Mutations in a minibinder against a Listeria GIY-YIG nuclease family protein

The target was a GIY-YIG nuclease family protein from Listeria. The site lay mainly along its C-terminal helix, where leucines and a tryptophan sit among charged and polar side chains.

Target sequence: MNKNNRKELIRAYKEKAPDAGVYRFISRESGKFLIDNTMDLKGIANKLAFGVKIGAGNMLPPEMAKEAKQYGIETIDFEILEKVDIKPEMTKADIKEENDLLLSLWLERENL

Starting 80-residue binder: MTRAERIRRGEDLVQRHSEAAIRMLAGEGVETPAERRRLADRYVRLFRAKFLEKQGDPEAADRYAAEHRRYLDAALRELE

Predicted structure:
């Protein structure tokens, strides 16, 4: 019985866990991009969706806001690069630490 | 924190960092053996720097960075 309870606890925990991960914005027109992490991937996606709905990019980071102003907000893509694999024993601080590790690995890859 | 707890933490960090780094080495956008080797070298240096910053123990940083290197070297051989 402990295995079934543990599976259910893990499932419920993952459903409530922060939406943590590494993402990028990329301008289709120029190829400029910005890689960052967040504890709320859905919040970032919602910000872009709102910008598209109103036709403005001023809620985006400055470099992407400039691209949106020049080429149109619809030319900015949001991509999830990697989600944190959250385990039940992880605190919020543990999740942030893992998220920061992933960000550093993605950023270092860009310096090849 | 005891010596045994410090060792366990260091081993956990090496394993966690190595698993994440190996995924990067095998991922899209790193296509040649030379690129993978360069990235692996950067990841070992990154690991050592982060470990040293966090733990303040240069000897342990060197030791665990060498272990990280061994994990990454094994992964590179599998990818060839």
């Amino acid at each position: 019985m402990n295995k079934n309870n543990r599976k259910e606890l893990i499932r419920a925990y993952k459903e409530k866990a922060p939406d943590a991960g590494v993402y990028r914005f990329i301008s289709r027109e120029s190829g400029k991009f910005l890689i960052d992490n967040t504890m709320d991937l859905k919040g970032i996606a919602n910000k872009l969706a709102f910008g598209v709905k109103i036709g403005a990019g001023n809620m985006l980071p400055p470099e992407m806001a400039k691209e949106a102003k020049q080429y149109g907000i619809e030319t900015i893509d949001f991509e999830i690069l990697e989600k944190v694999d959250i385990k039940p024993e992880m605190t919020k601080a543990d999740i942030k630490e893992e998220n920061d590790l992933l960000l550093s690995l993605w950023l270092e890859r860009e310096n090849l | 924190m005891t010596r045994a707890e410090r060792i366990r933490r260091g081993e956990d960090l090496v394993q966690r960092h190595s698993e994440a780094a190996i995924r990067m080495l095998a991922g899209e956008g790193v296509e040649t053996p030379a690129e993978r080797r360069r990235l692996a070298d950067r990841y070992v240096r990154l690991f050592r720097a982060k470990f040293l910053e966090k733990q303040g123990d240069p000897e342990a940083a060197d030791r665990y960075a060498a272990e990280h290197r061994r994990y990454l070297d094994a992964a590179l051989r599998e990818l060839e």

All structures and binding effects were computed and would need confirmation by experiment. The binder met the target through its first two helices and the loop between them. Each mutant was made from the running best, initially the starting design, and compared with it. Mutations were carried forward only if they improved predicted binding.

For predicted binding, Leu46His in the second helix was harmful. Leucine had packed against target Ser104, whereas histidine hydrogen-bonded to it. This bond and new contacts from binder Arg9, His17 and Phe47 apparently did not make up for losing the leucine.

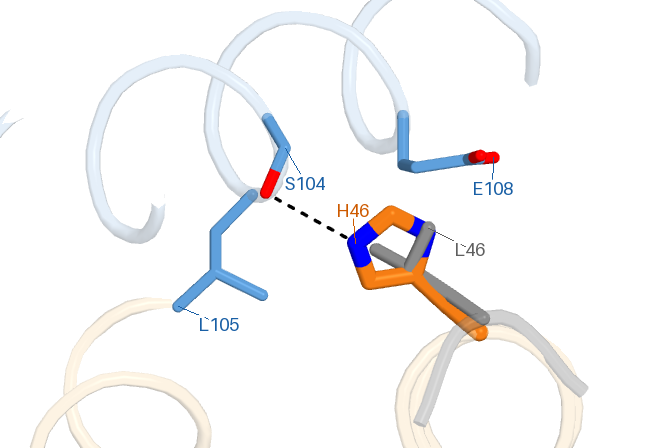
Leu46His near target Ser104, Leu105 and Glu108, with the old side chain gray, the new one orange and target residues blue. The close-ups each come from a single predicted structure, whose polar contacts are dashed; only those that persist from model to model count as bonds in the text.

Of the running best and the Ala21Glu/Val30Gly mutant, the better predicted binder was the running best, by far. First-helix Ala21 had grazed target Leu105, and loop residue Val30 had rested on target Arg109. The mutant could not be placed reliably, perhaps because of a charge beside leucine, a looser loop, or both.

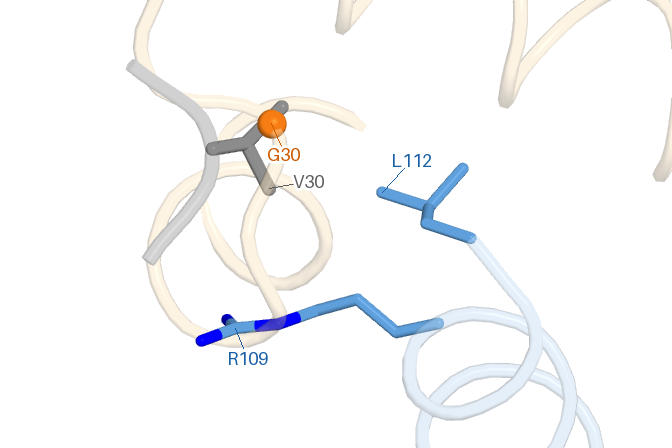
Val30Gly overlaid on the earlier pose, with target Arg109 and Leu112.

Calculations indicated that Leu39Ile with Lys54Gly, both in the second helix, was roughly neutral toward complex formation. Leu39 had contacted target Glu108, Arg109 and Leu112, while isoleucine kept only Arg109. Glycine removed the salt bridge to target Glu97, and binder Arg42 gained a possibly compensating hydrogen bond to the Glu108 backbone. Neither mutation was kept.

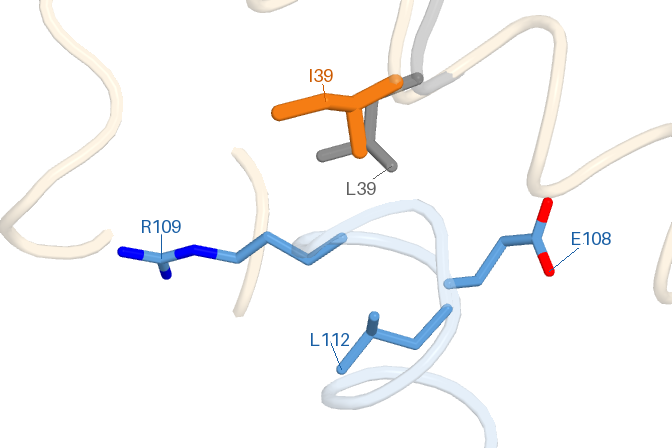
Leu39Ile with target Glu108, Arg109 and Leu112.

Once Met24Phe and Tyr43Phe were introduced, predicted binding became much weaker. In the first helix, Phe24 covered target Leu105, Trp106 and Arg109 as methionine had. In the second, Phe43 still lay against target Leu105 and Glu108 but lacked the hydroxyl that had hydrogen-bonded to the Leu105 backbone. Either change could have contributed.

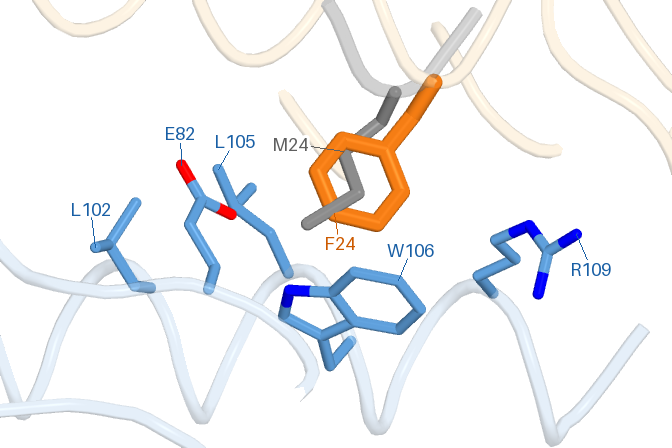
Met24Phe with target Leu105, Trp106 and Arg109.

For modelled binding, Leu39Met was very harmful. Leucine's packing against target Glu108, Arg109 and Leu112 gave way to an uncertain binding mode. Methionine is also hydrophobic, so leucine's compact, branched shape may have mattered.

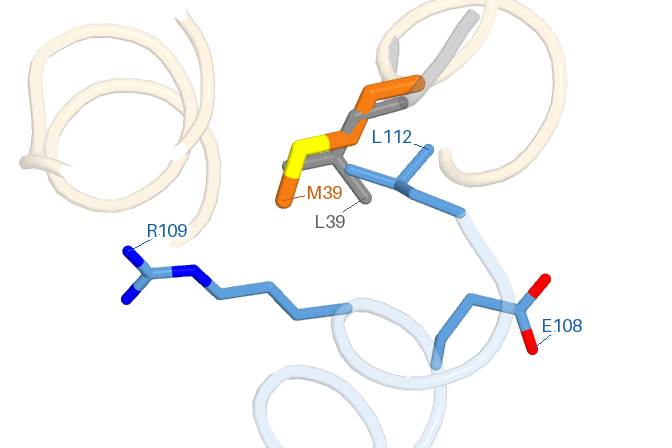
Leu39Met with target Glu108, Arg109 and Leu112.

Between the running best and the Tyr43Val mutant, the predictions strongly preferred the running best. Valine still touched target Leu105 but lost the backbone hydrogen bond and the contact with target Glu108. It was probably too short to replace tyrosine, even though binder Phe47 now reached target Leu101.

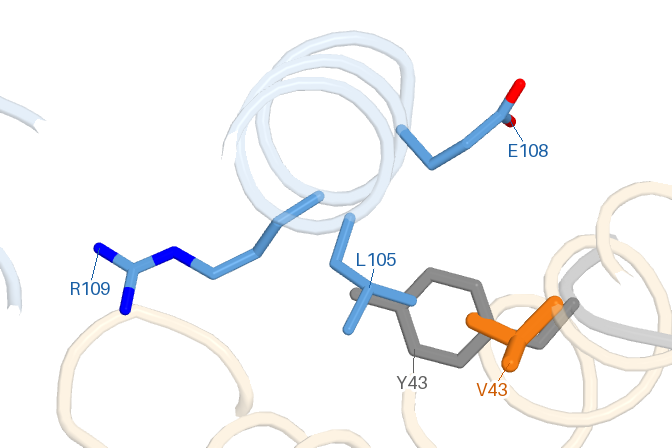
Tyr43Val with target Leu105, Glu108 and Arg109.

Calculations indicated that Val30Leu with Tyr43Phe disfavored complex formation. Leu30 only brushed target Arg109 and Leu112, where valine had packed against Arg109, and Phe43 again lacked the backbone hydrogen bond. The salt bridge to target Glu97 also passed from binder Lys54 to Arg9. The mutations' effects could not be separated.

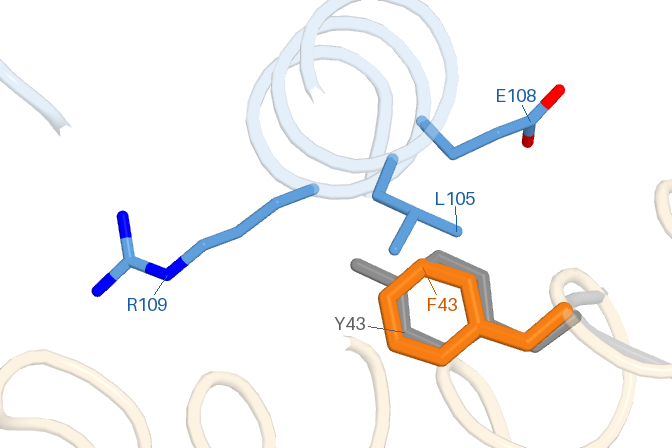
Tyr43Phe with target Leu105, Glu108 and Arg109.

With Arg16Met and Leu46Phe introduced, the design became a weaker predicted binder. First-helix position 16 exchanged its salt bridge with target Glu98 for simple packing. Phe46 extended beyond target Ser104 to Leu101 and Leu105, and binder His17 and Phe47 gained contacts. The lost charge pair may have outweighed these additions, or the ring may have fitted poorly.

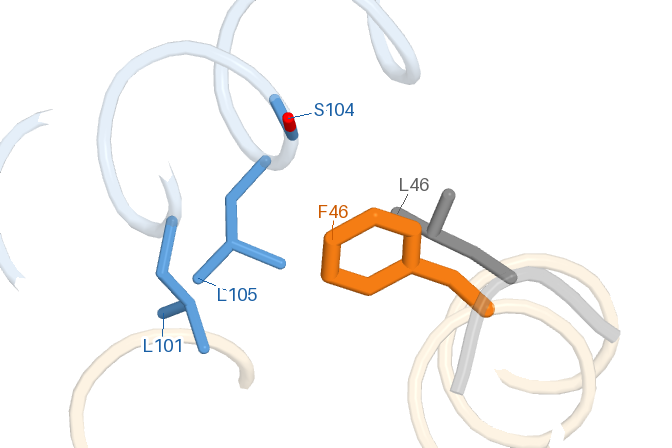
Leu46Phe with target Leu101, Ser104 and Leu105.

For computed binding, Leu39Ala with Tyr43Phe was severely detrimental. No dependable arrangement of the complex emerged. The pair trimmed the side chain that had met target Glu108, Arg109 and Leu112 and removed the hydroxyl bonded to target Leu105, plausibly loosening neighboring anchors together.

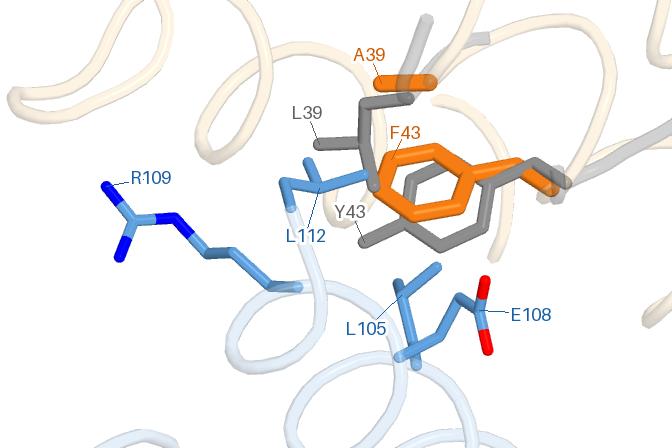
Leu39Ala and Tyr43Phe with target Leu105, Glu108, Arg109 and Leu112.

Of the running best and the single Met24Phe mutant, the running best was expected to bind better. Both side chains contacted target Leu105, Trp106 and Arg109, so the contacts did not explain the loss. The larger drop seen earlier alongside Tyr43Phe suggested that removing the tyrosine hydroxyl carried its own cost.

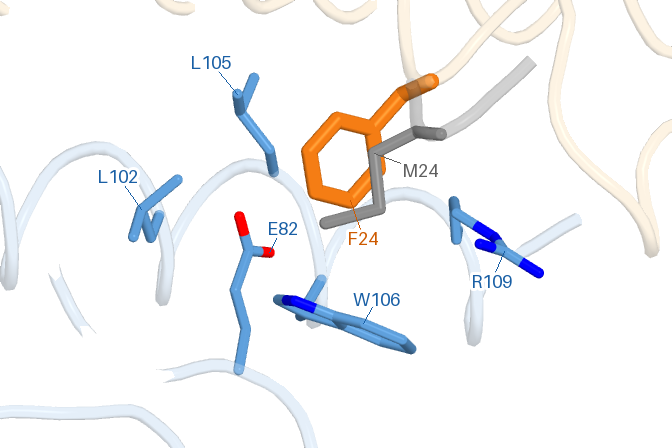
Met24Phe with target Glu82, Leu102, Leu105, Trp106 and Arg109.

Calculations indicated that Leu39Phe strongly disfavored complex formation. The binder had no well-defined position on the target. A rigid aromatic ring may have been too bulky for the space leucine occupied beside target Glu108, Arg109 and Leu112.

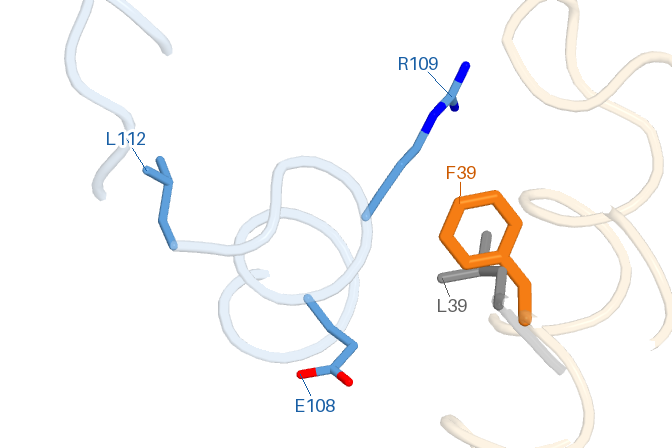
Leu39Phe with target Glu108, Arg109 and Leu112.

Once Leu39Lys was introduced, predicted affinity fell sharply. The complex was again uncertain. Lysine would put a positive charge near target Arg109, but the results with methionine and phenylalanine pointed to a broader need for a branched aliphatic side chain, which isoleucine had supplied.

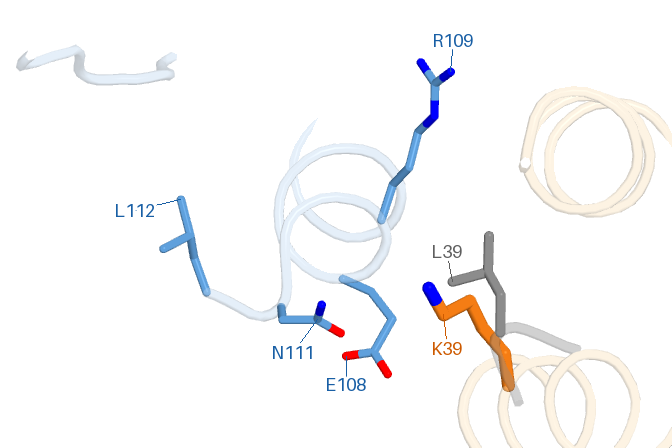
Leu39Lys with target Glu108, Arg109, Asn111 and Leu112.

For predicted binding, Glu28Gln with Arg42Gln was inconsequential, and the pair was not kept. Loop position 28 retained its hydrogen bond to target Arg109, made through the binder backbone. Second-helix Gln42 hydrogen-bonded to target Glu108, replacing arginine's salt bridge and its packing against Glu108 and Asn111. Binder His17 and Phe47 gained contacts while Val30 lost its own, perhaps evening the balance.

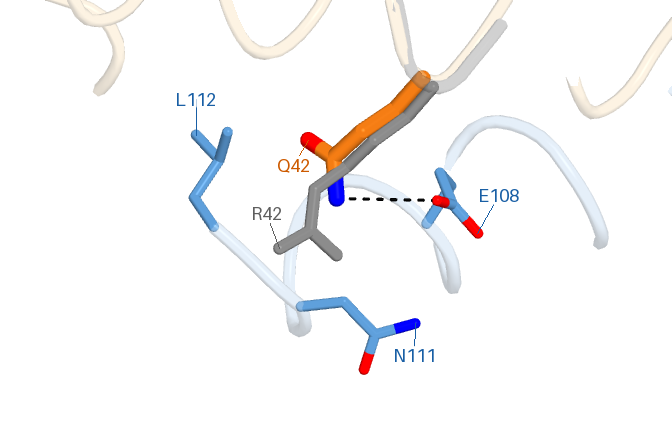
Arg42Gln with target Glu108, Asn111 and Leu112.

Between the running best and the Met24Thr/Leu46Phe mutant, the running best was by far the better modelled binder. The mutant could not be positioned with confidence. Short, β-branched threonine may have failed to reach target Leu105, Trp106 and Arg109, although replacing the leucine beside target Ser104 could also have contributed.

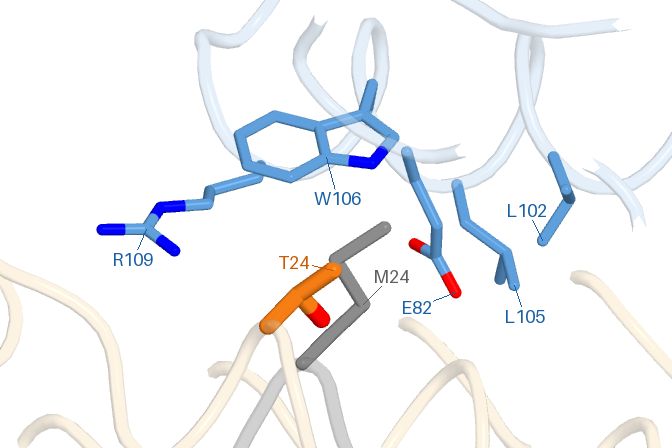
Met24Thr with target Leu105, Trp106 and Arg109.

Calculations indicated that Arg42Lys with Tyr43Phe strongly disfavored complex formation. Lysine kept the positive charge but lost the salt bridge to target Glu108, making only glancing contact with that residue, Asn111 and Leu112. Phe43 preserved tyrosine's packing without the hydrogen bond to target Leu105. Losing both polar interactions probably outweighed a new salt bridge between binder Arg9 and target Asp94.

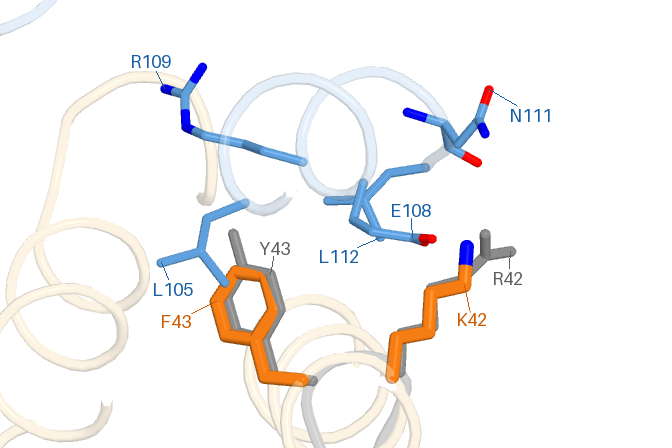
Arg42Lys and Tyr43Phe with target Leu105, Glu108, Arg109, Asn111 and Leu112.

Once Met24Gln was introduced, the design became a tighter predicted binder and took over as the running best. Glutamine gave up methionine's contact with target Leu105, stayed against Trp106 and Arg109, and added a hydrogen bond to Arg109. Binder Phe47 and Lys50 also settled against target Leu101. Glutamine probably suited this partly polar patch by combining a methionine-like reach with an amide able to pair with arginine.

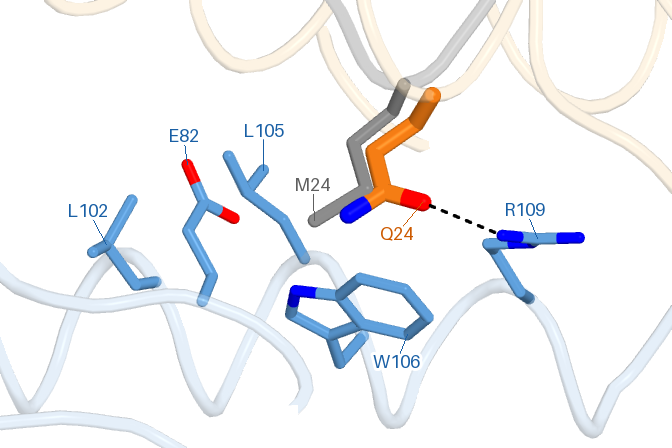
Met24Gln with target Leu105, Trp106 and Arg109.

For modelled binding, Gln55Met made little difference, and it was not kept. Neither side chain at this second-helix position made lasting contact with the target, which probably explained the result. Elsewhere, binder Gln24 shifted its packing from target Arg109 to Leu105, and binder Leu39 and Phe47 lost touch with target Glu108 and Leu101, respectively.

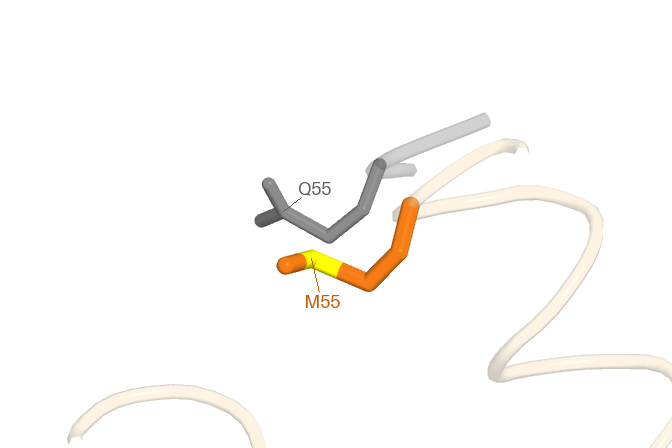
Gln55Met, with no target residue near enough to be drawn.

Of the running best and the Glu35Arg/Asp41Glu mutant, the better predicted binder was the mutant, and both second-helix mutations were kept. Glu35 had only skimmed target Leu112, whereas arginine packed against it. Position 41 made no persistent target contact before or after. Binder Arg16 gained a hydrogen bond to the backbone of target Asp85, while Gln24 lost its packing against target Arg109 but kept the hydrogen bond. Arginine's long side chain may have covered the leucine better, and its charge may have suited the generally acidic site, but neither mutation was tested alone.

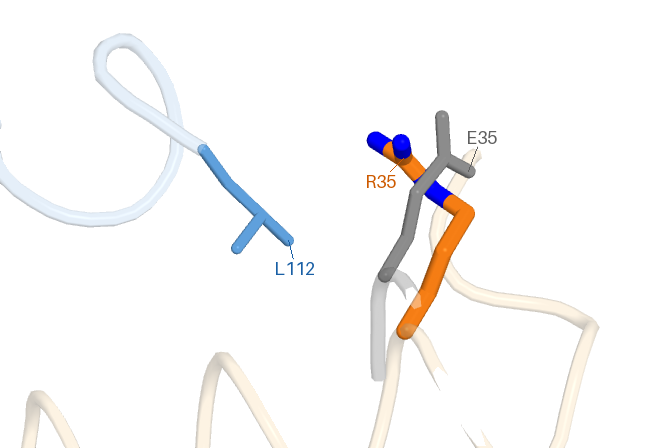
Glu35Arg with target Leu112.

The best design overall carried Met24Gln, Glu35Arg and Asp41Glu. It was predicted to bind far better than the starting design, and its interface was modelled with confidence.

Final binder sequence: MTRAERIRRGEDLVQRHSEAAIRQLAGEGVETPARRRRLAERYVRLFRAKFLEKQGDPEAADRYAAEHRRYLDAALRELE

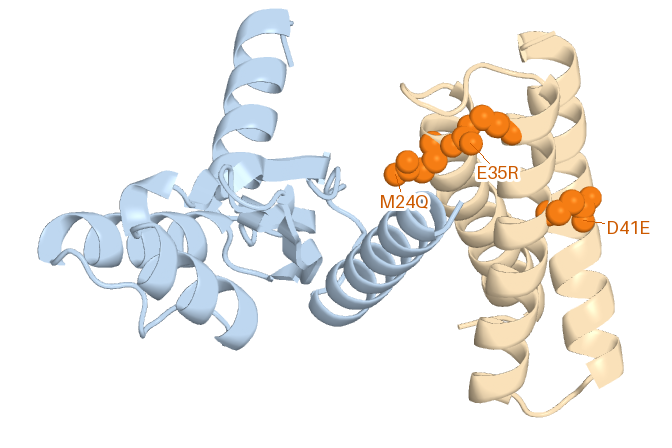
The whole final complex, with the target pale blue, the binder pale orange and the side chains that differ from the start as orange spheres.

Taken together, the predictions favored a binder that held the target helix from Leu105 to Leu112 through binder positions 24, 39 and 43. Position 24 did best with glutamine, a flexible polar side chain that lay against target Trp106 and hydrogen-bonded to Arg109. Position 39 favored a branched aliphatic side chain, namely leucine, with isoleucine tolerated in one double mutant. Position 43 favored tyrosine, whose ring covered target Leu105 and Glu108 while its hydroxyl reached the Leu105 backbone. Around this center, binder Arg16, Arg23, Arg42 and Lys54 paired with target Glu98, Glu82, Glu108 and Glu97, respectively, although the last two bridges were each lost in a double mutant at no clear cost. Binder Leu46 against target Ser104, Phe47 and Lys50 against target Leu101, and Arg35 against target Leu112 extended the packing.

The predictions argued against methionine, phenylalanine or lysine at position 39, valine at 43, phenylalanine at 24 and histidine at 46. Every mutant containing Tyr43Phe also fared worse, although each carried a second mutation. With the same caveat, the models disfavored shrinking the side chains at positions 24, 30 and 39. Additional contacts alone did not ensure better predicted binding, and both improvements left binder Leu39 and Tyr43 in place.